Nanobody replacements at the interface with RaiA

The target was the ribosome-associated translation inhibitor RaiA from Lentisphaerota.

Target sequence: MSVTISVKNGNISETLKEYAQNKAAKLIEDFPRITTVTIVLDMQKTRSKAEIIVRAKQTDIEADAETYDMYESVDTIIEKAYAQLKKQHDKITEHRKA

Starting nanobody, numbered sequentially along the chain: EVQLVESGGGLVQAGDSLRLSCTASGRILSTYPMAWFRQAPGKEREFVSVIYAKYGVTDYADSVRGRFSISADSAKNTVYLQMNSLKPEDTAVYYCAVTSTRPDVSELRTENVLHWGQGTQVTVSS

The predicted pose of the binder on its target:
């Protein structure tokens, strides 16, 4: 399992990168079928964009967020990814017909 | 309206500890990063520590890392700076501050400060 933090634009502190890495690590703890997590940080003049790409054995998901605060954007993509992963996990365990 | 009330400063000897407090009005602690800066005589204000309680993020200047600890009590709208192993070079006026998150909480400078407290004197004798 691997976590990659990528910076598209702007200067991103080691503290913010560590925050993102820790959030991704907690996501992986909750969804062990994840194989990779990539977070892309894009610090623009007035906007802070974050994108997450999760690859898992039976599910790939993507989410993004753009706010004025990069910490808010990171939290938002993690929440969106969690919700998508949980929804897929619940479908598998409910034995629903397709 | 922003109100920041610092307390806890004093005169101590090298090696002693002090705990500074800063009580913030309204929803400031739950909304913005809060920081401690300090200004020694004849020097510019310098960053000491920051807490962004909303996201559980803290950081420290290298000169205090491992000796100082920042924390918050959300119920009391109060930020604390626990200062251990104090040295004479820690002598300064310590300021509580509310800061912007731009560009980042780890690169705080005085220009990132939105509001200053009045300051509390810490004097460390050798």
């Amino acid at each position: 399992m691997s976590v990659t933090i990528s910076v598209k634009n702007g200067n991103i502190s080691e503290t913010l990168k560590e925050y993102a890495q820790n959030k991704a690590a907690k996501l992986i703890e909750d969804f062990p079928r994840i194989t990779t997590v990539t977070i892309v940080l894009d610090m623009q003049k007035t906007r802070s964009k974050a994108e997450i790409i999760v690859r898992a054995k039976q599910t790939d998901i993507e989410a993004d967020a753009e706010t004025y605060d990069m910490y808010e954007s990171v939290d938002t993509i993690i929440e969106k990814a969690y919700a998508q992963l949980k929804k897929q996990h619940d479908k598998i365990t409910e034995h629903r017909k397709a | 309206e922003v109100q920041l009330v610092e307390s806890g400063g004093g005169l101590v000897q090298a090696g002693d500890s002090l705990r500074l407090s800063c009580t913030a009005s309204g929803r400031i602690l739950s909304t913005y990063p809060m920081a401690w800066f300090r200004q020694a005589p004849g020097k510019e204000r310098e960053f000491v520590s920051v807490i962004y309680a909303k996201y559980g993020v803290t950081d420290y200047a290298d000169s205090v890392r491992g000796r100082f600890s920042i924390s918050a009590d959300s119920a009391k709208n109060t930020v604390y700076l626990q200062m251990n192993s104090l040295k004479p070079e820690d002598t300064a006026v310590y300021y509580c501050a509310v800061t912007s998150t731009r560009p980042d909480v780890s690169e705080l400078r005085t220009e990132n400060v939105l509001h200053w407290g009045q300051g509390t004197q810490v004097t460390v004798s050798s």

All structures and outcomes here were computed predictions, and none came from an experiment.

(1) The nanobody replacements V57A in CDR2 and R102L in CDR3 were predicted to weaken binding greatly. In the starting design, V57 lay against the target's helical Y19 and Y71, while R102 hydrogen-bonded to the target backbone at Q44 and K45. The mutant could not be placed reliably. Alanine offers less surface and leucine's side chain cannot hydrogen-bond, so either loss may have mattered. The starting design remained the incumbent.

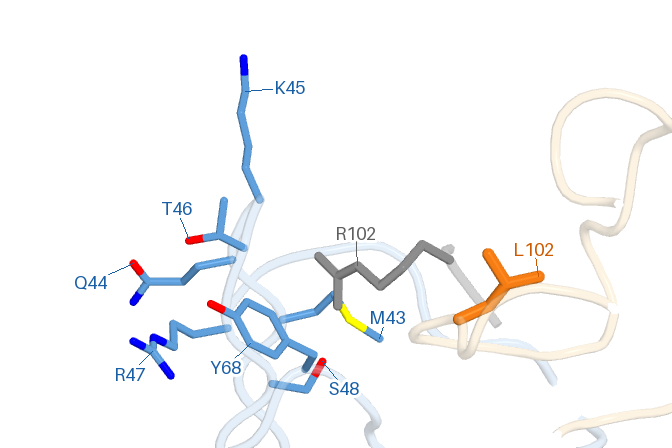
R102L near target Q44, K45 and Y68, with the old side chain gray, the new one orange and target residues blue. Each close-up shows one of several predicted models, with close polar atoms joined by dashes; a bond that most other predictions lack is treated as absent in the text.

(2) T101P and D104F, both in CDR3, were predicted to destabilize the complex severely. T101 had only grazed target Y68 and D69, but D104 had hydrogen-bonded to both the backbone and side chain of S13, in a target loop. No dependable binding geometry emerged. Phenylalanine cannot reproduce those bonds, and proline may also have constrained CDR3.

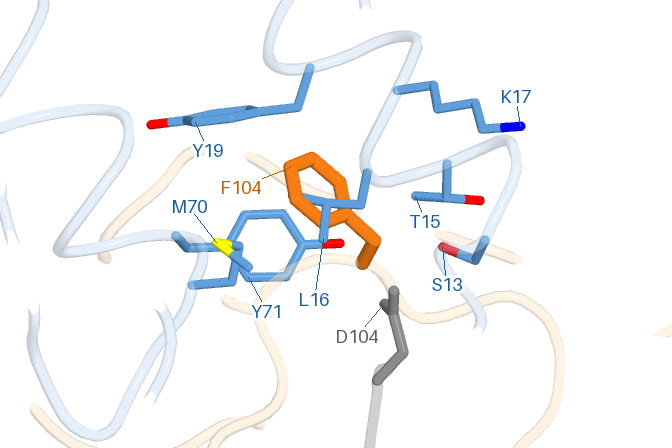
D104F overlaid on the earlier pose, near target S13, L16 and Y71.

(3) The mutant with V57Y and P103M was far inferior by the score. V57 had rested on target Y19 and Y71, and P103, in CDR3, had just brushed target M43. The mutant's placement was uncertain. Both the smaller and the larger residue at 57 had now accompanied large setbacks, suggesting a close fit for valine, although neither was tested alone.

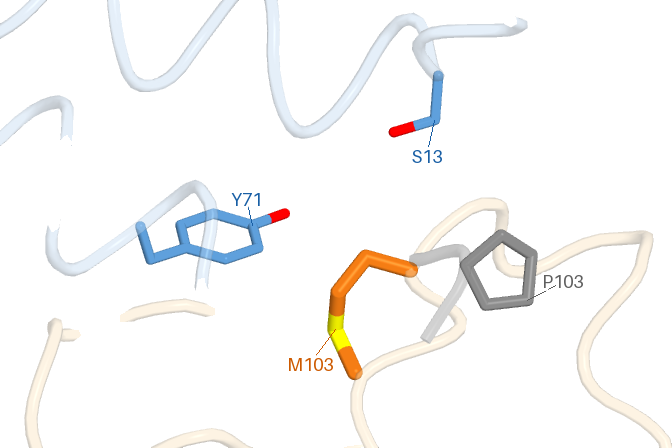
P103M overlaid on the earlier pose, near target S13 and Y71.

(4) Y52F in CDR2, combined with P103K, sharply weakened predicted binding. Y52 had contacted target D69 and Y71 and hydrogen-bonded to D69, whereas P103 had made little contact. The prediction did not settle on an arrangement. Phenylalanine keeps the ring but lacks the hydroxyl suited to a carboxylate, a plausible cost that could not be separated from the lysine's effect.

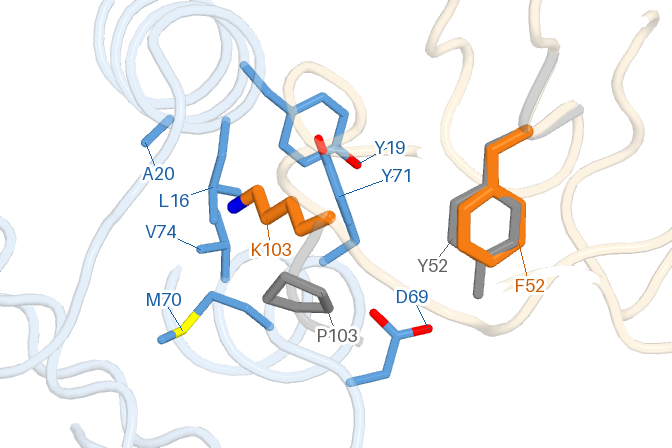
Y52F and P103K overlaid on the earlier pose, near target L16, D69 and Y71.

(5) T101S and E107N, both in CDR3, were predicted to strengthen binding. Where threonine had skimmed target Y68 and D69, serine hydrogen-bonded to D69, perhaps because its unbranched side chain oriented the hydroxyl more freely. The neighboring R102 also gained contact with target T46. Neither residue at 107 touched the target consistently, though removing its charge may have contributed. This mutant became the incumbent.

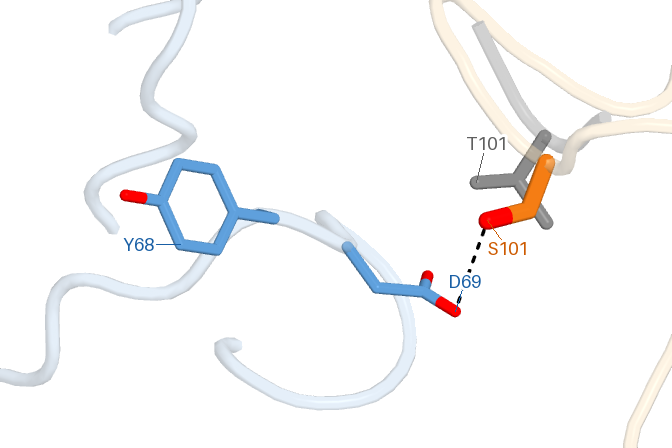
T101S beside target Y68 and D69.

(6) With Y52W and D59S in CDR2, the complex was predicted to be much less stable. Y52 had supplied a hydrogen bond to target D69 and contact with Y71, while D59 had been at the fringe of target T15. No trustworthy model of the complex resulted. Tryptophan, like phenylalanine, lacks the tyrosine hydroxyl, which was consistent with a role for that group.

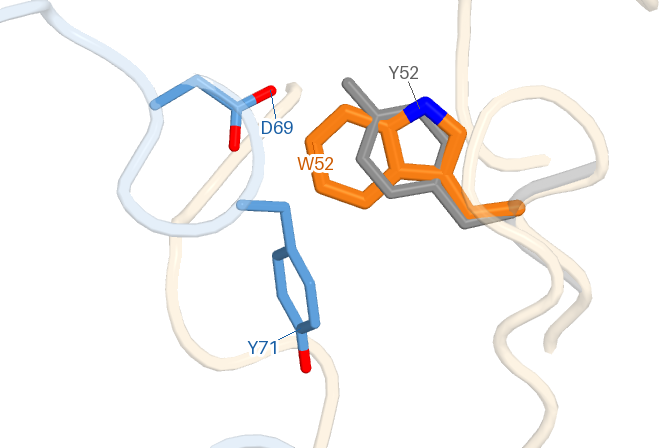
Y52W overlaid on the earlier pose, beside target D69 and Y71.

(7) R102Y with D104H proved far inferior to the incumbent by the score. R102 had hydrogen-bonded to target S48 and the Q44 and K45 backbone, and had lain against T46 and Y68. Tyrosine held only the K45 backbone bond and contacts with K45 and T46. H104 still touched target S13 but lost aspartate's hydrogen bonds to S13 and Y71 and its contact with L16. The thinner polar network probably accounted for the decline.

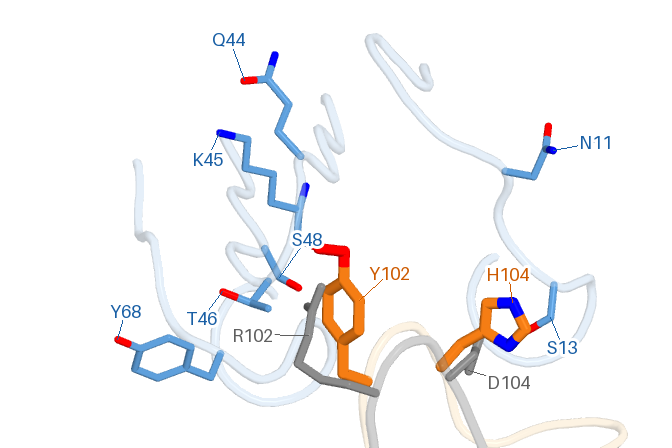
R102Y and D104H near target S13, K45, T46 and Y68.

(8) Y55R in CDR2, together with R102K, was predicted to weaken binding substantially. Y55 had spread across Y19, Y71, E72 and D75 on the target's helices, and R102 had made several hydrogen bonds. The mutant had no well-defined position on the target. Arginine might seem suited to the two acidic residues, but it may have been a poor substitute for an aromatic ring beside the tyrosines. Lysine also offers fewer hydrogen-bond donors than the arginine it replaced.

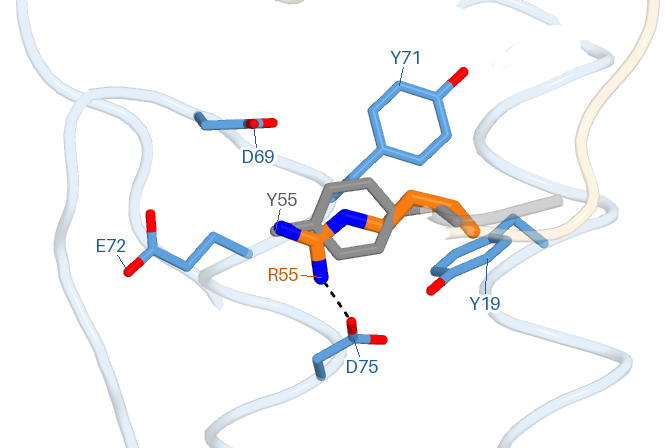
Y55R near target Y19, Y71, E72 and D75.

(9) The CDR3 replacements P103A and S106G were predicted to stabilize the complex. Alanine gave up proline's marginal contact with target M43, and glycine, like serine, only grazed S13 and T15. The larger changes lay elsewhere: nanobody D59 came against target T15, and N107 hydrogen-bonded to the N11 backbone. Meanwhile S101 lost its bond to target D69, and R102 lost its K45 backbone bond and T46 contact. Added flexibility may have let CDR3 settle toward the target's N11–S13 loop. Both replacements passed into the new incumbent.

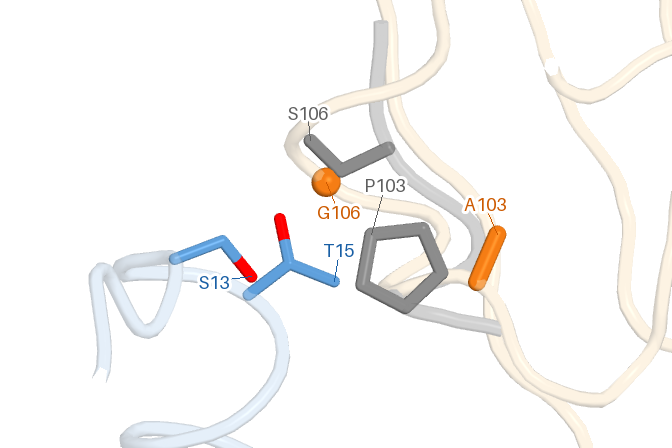
S106G and P103A near target S13 and T15.

(10) R102K paired with N107G was inferior by the score. R102 had rested against target Y68, whereas lysine made only glancing contact with Y68 and S48. Glycine lost asparagine's bond to the target N11 backbone and its contact with S13. Nanobody D104 gained a hydrogen bond to target Y71, but this apparently did not compensate.

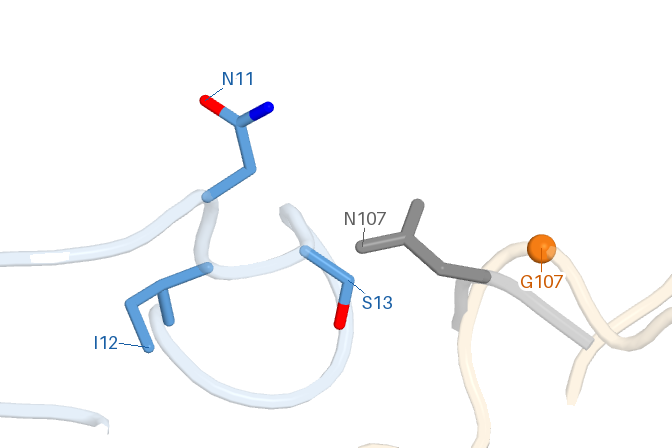
N107G beside target N11, I12 and S13.

(11) Predicted binding was much weaker with Y55K and D104Q. Lysine stayed against target Y19, Y71 and E72 and formed salt bridges with E72 and D75. Glutamine bonded to the target backbone at N11 and S13 and touched I12 and L16, but lost aspartate's bond to the S13 side chain and its M43 contact. The nanobody's D59 also left target T15, and N107 lost its bond to N11. The new salt bridges therefore did not suffice, perhaps because the longer glutamine disturbed nearby contacts.

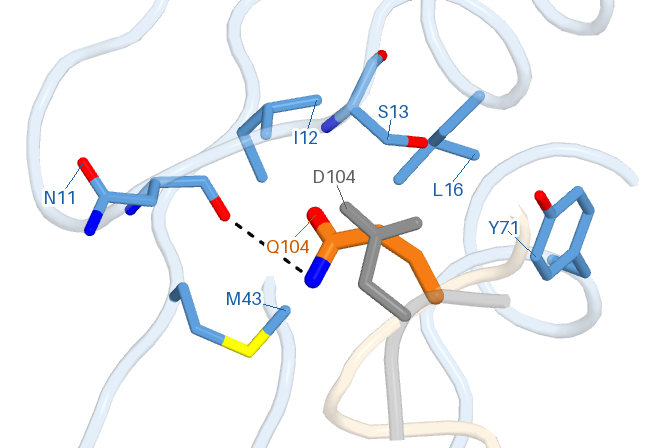
D104Q among target N11, I12, S13, L16 and M43.

(12) D104Y and N107Y were predicted to destabilize the complex heavily. D104 had bonded to target S13 while touching L16 and M43, and N107 had bonded to the N11 backbone. The mutant's orientation was unresolved. Two bulky rings probably could not fit where short polar side chains had met this target loop.

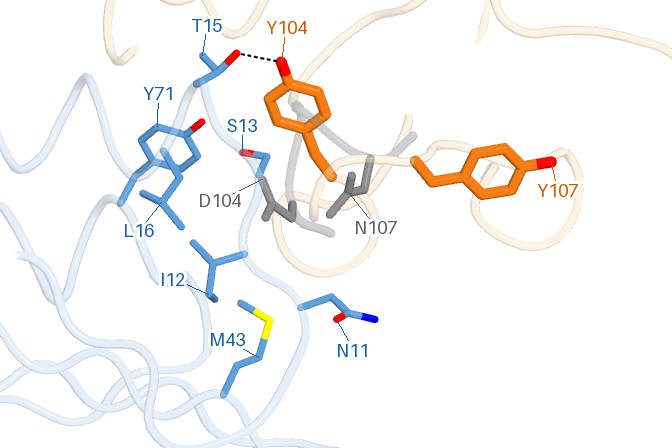
D104Y and N107Y near target N11, S13, L16 and M43.

(13) By the score, V105S with G106H in CDR3 was greatly inferior. Valine had leaned on target Y71, but serine only brushed S13. Histidine grazed S13 without glycine's slight contact with T15. Nanobody R102 recovered its K45 backbone bond and T46 contact, while D59 lost T15 and D104 lost L16. This partly reversed the shift in mutant 9, suggesting that contact with the target helices mattered more than contact around K45.

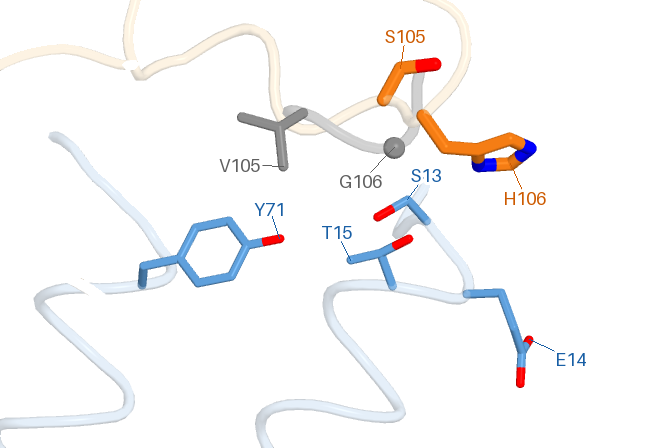
G106H and V105S near target S13, T15 and Y71.

(14) Y55W and D104W brought a large predicted weakening of binding. The original residues had engaged the target's Y19, Y71, E72 and D75 patch and its S13 loop, respectively. No credible docked arrangement was obtained. Tryptophan preserved aromatic character at 55, but at 104 it replaced a small hydrogen-bond acceptor with a large ring, so the cause remained ambiguous.

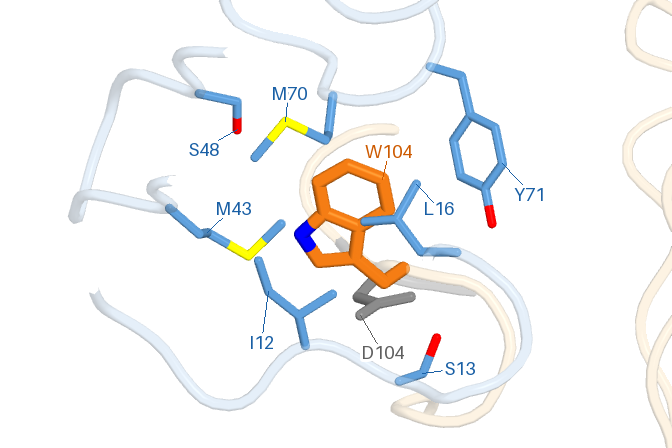
D104W overlaid on the earlier pose, near target S13, L16 and M43.

(15) Y55W, this time with V105W, was predicted to destabilize the complex strongly. Both Y55 and V105 had contacted target Y71, and the mutant could not be positioned with confidence. Enlarging two side chains around the same tyrosine may have crowded it.

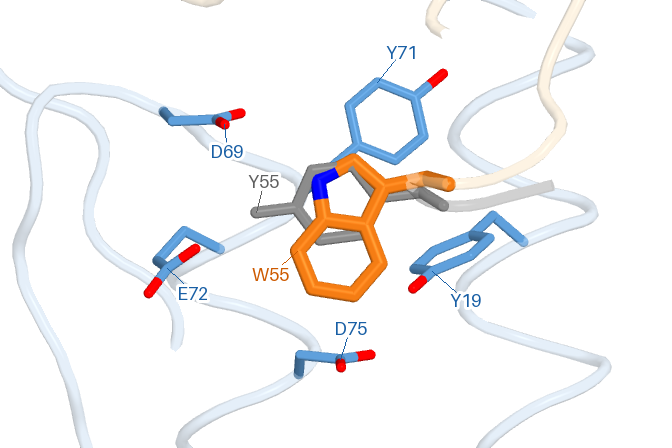
Y55W near target Y19, Y71, E72 and D75.

(16) T58H in CDR2 with V105Y yielded a mutant that was far inferior by the score. Position 58 remained at the edge of target T15, and tyrosine kept valine's contact with Y71. Nanobody R102 gained a bond to the target Q44 backbone but left Y68, while D59 lost T15 and D104 lost L16. Either larger side chain could have displaced these neighbors.

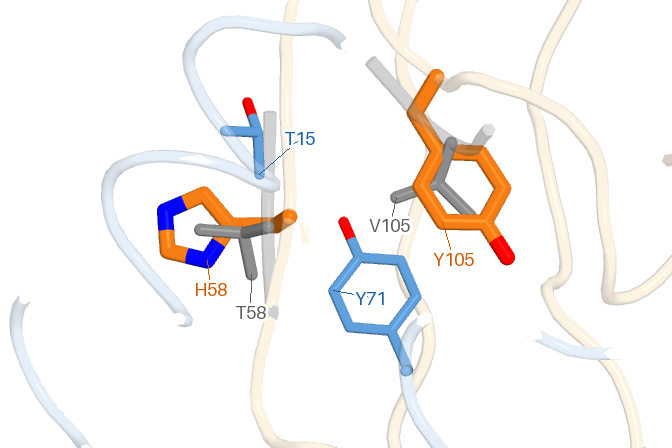
V105Y and T58H near target T15 and Y71.

(17) S101R and V105Q were predicted to strengthen binding. Arginine lay against target D69, where serine had only skimmed Y68 and D69. Its positive charge may have suited this acidic residue, although no salt bridge was identified. Glutamine maintained valine's contact with target Y71, perhaps by being long enough to reach it without the bulk of a ring. Neither could be credited alone, and both were retained.

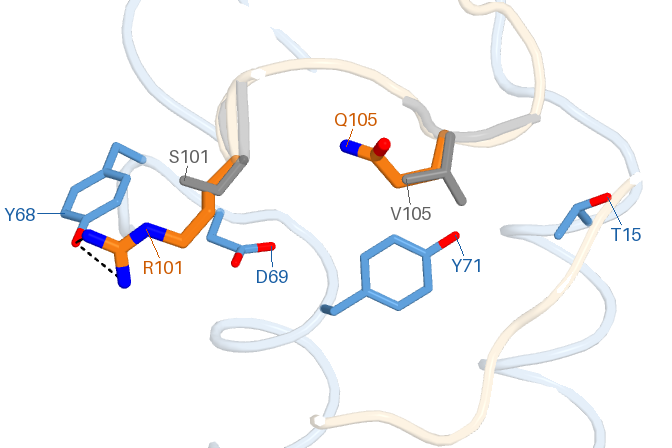
S101R and V105Q near target Y68, D69 and Y71.

Mutant 17 was the best design overall. It carried T101R, P103A, V105Q, S106G and E107N relative to the start, was far superior to it by the score, and had a confidently predicted interface.

Final sequence: EVQLVESGGGLVQAGDSLRLSCTASGRILSTYPMAWFRQAPGKEREFVSVIYAKYGVTDYADSVRGRFSISADSAKNTVYLQMNSLKPEDTAVYYCAVTSRRADQGNLRTENVLHWGQGTQVTVSS

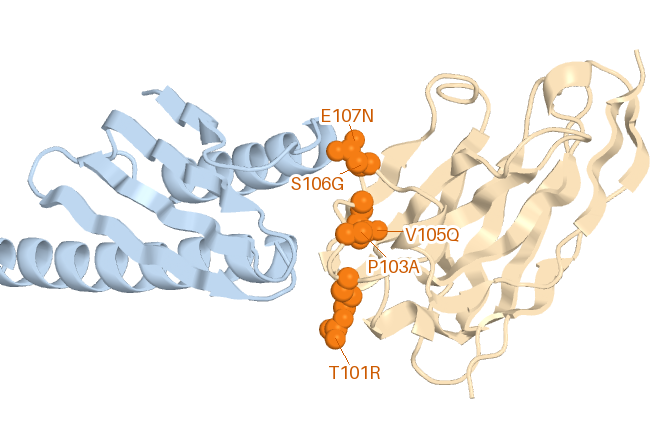
The final complex, with the target pale blue, the nanobody pale orange and side chains that differ from the start as orange spheres.

The predictions favored a binder that surrounded target Y71 while holding the nearby N11–S13 loop. In CDR2, this meant tyrosine at 52 to hydrogen-bond with target D69, tyrosine at 55 across Y19, Y71, E72 and D75, compact valine at 57 against the two tyrosines, and aspartate at 59, which finally hydrogen-bonded to T15. In CDR3, they favored the short polar D104 at target S13 and N107 at the N11 backbone, arginines at 101 and 102 against D69 and Y68, and glutamine or valine at 105 against Y71. Small residues at 103 and 106 accompanied a better predicted fit.

The predictions argued against replacing D104, trading Y55 for a positive charge, resizing V57, removing the Y52 hydroxyl, or introducing bulky rings at 104 through 107. Because every replacement was made in a pair, these preferences were inferences from combined effects.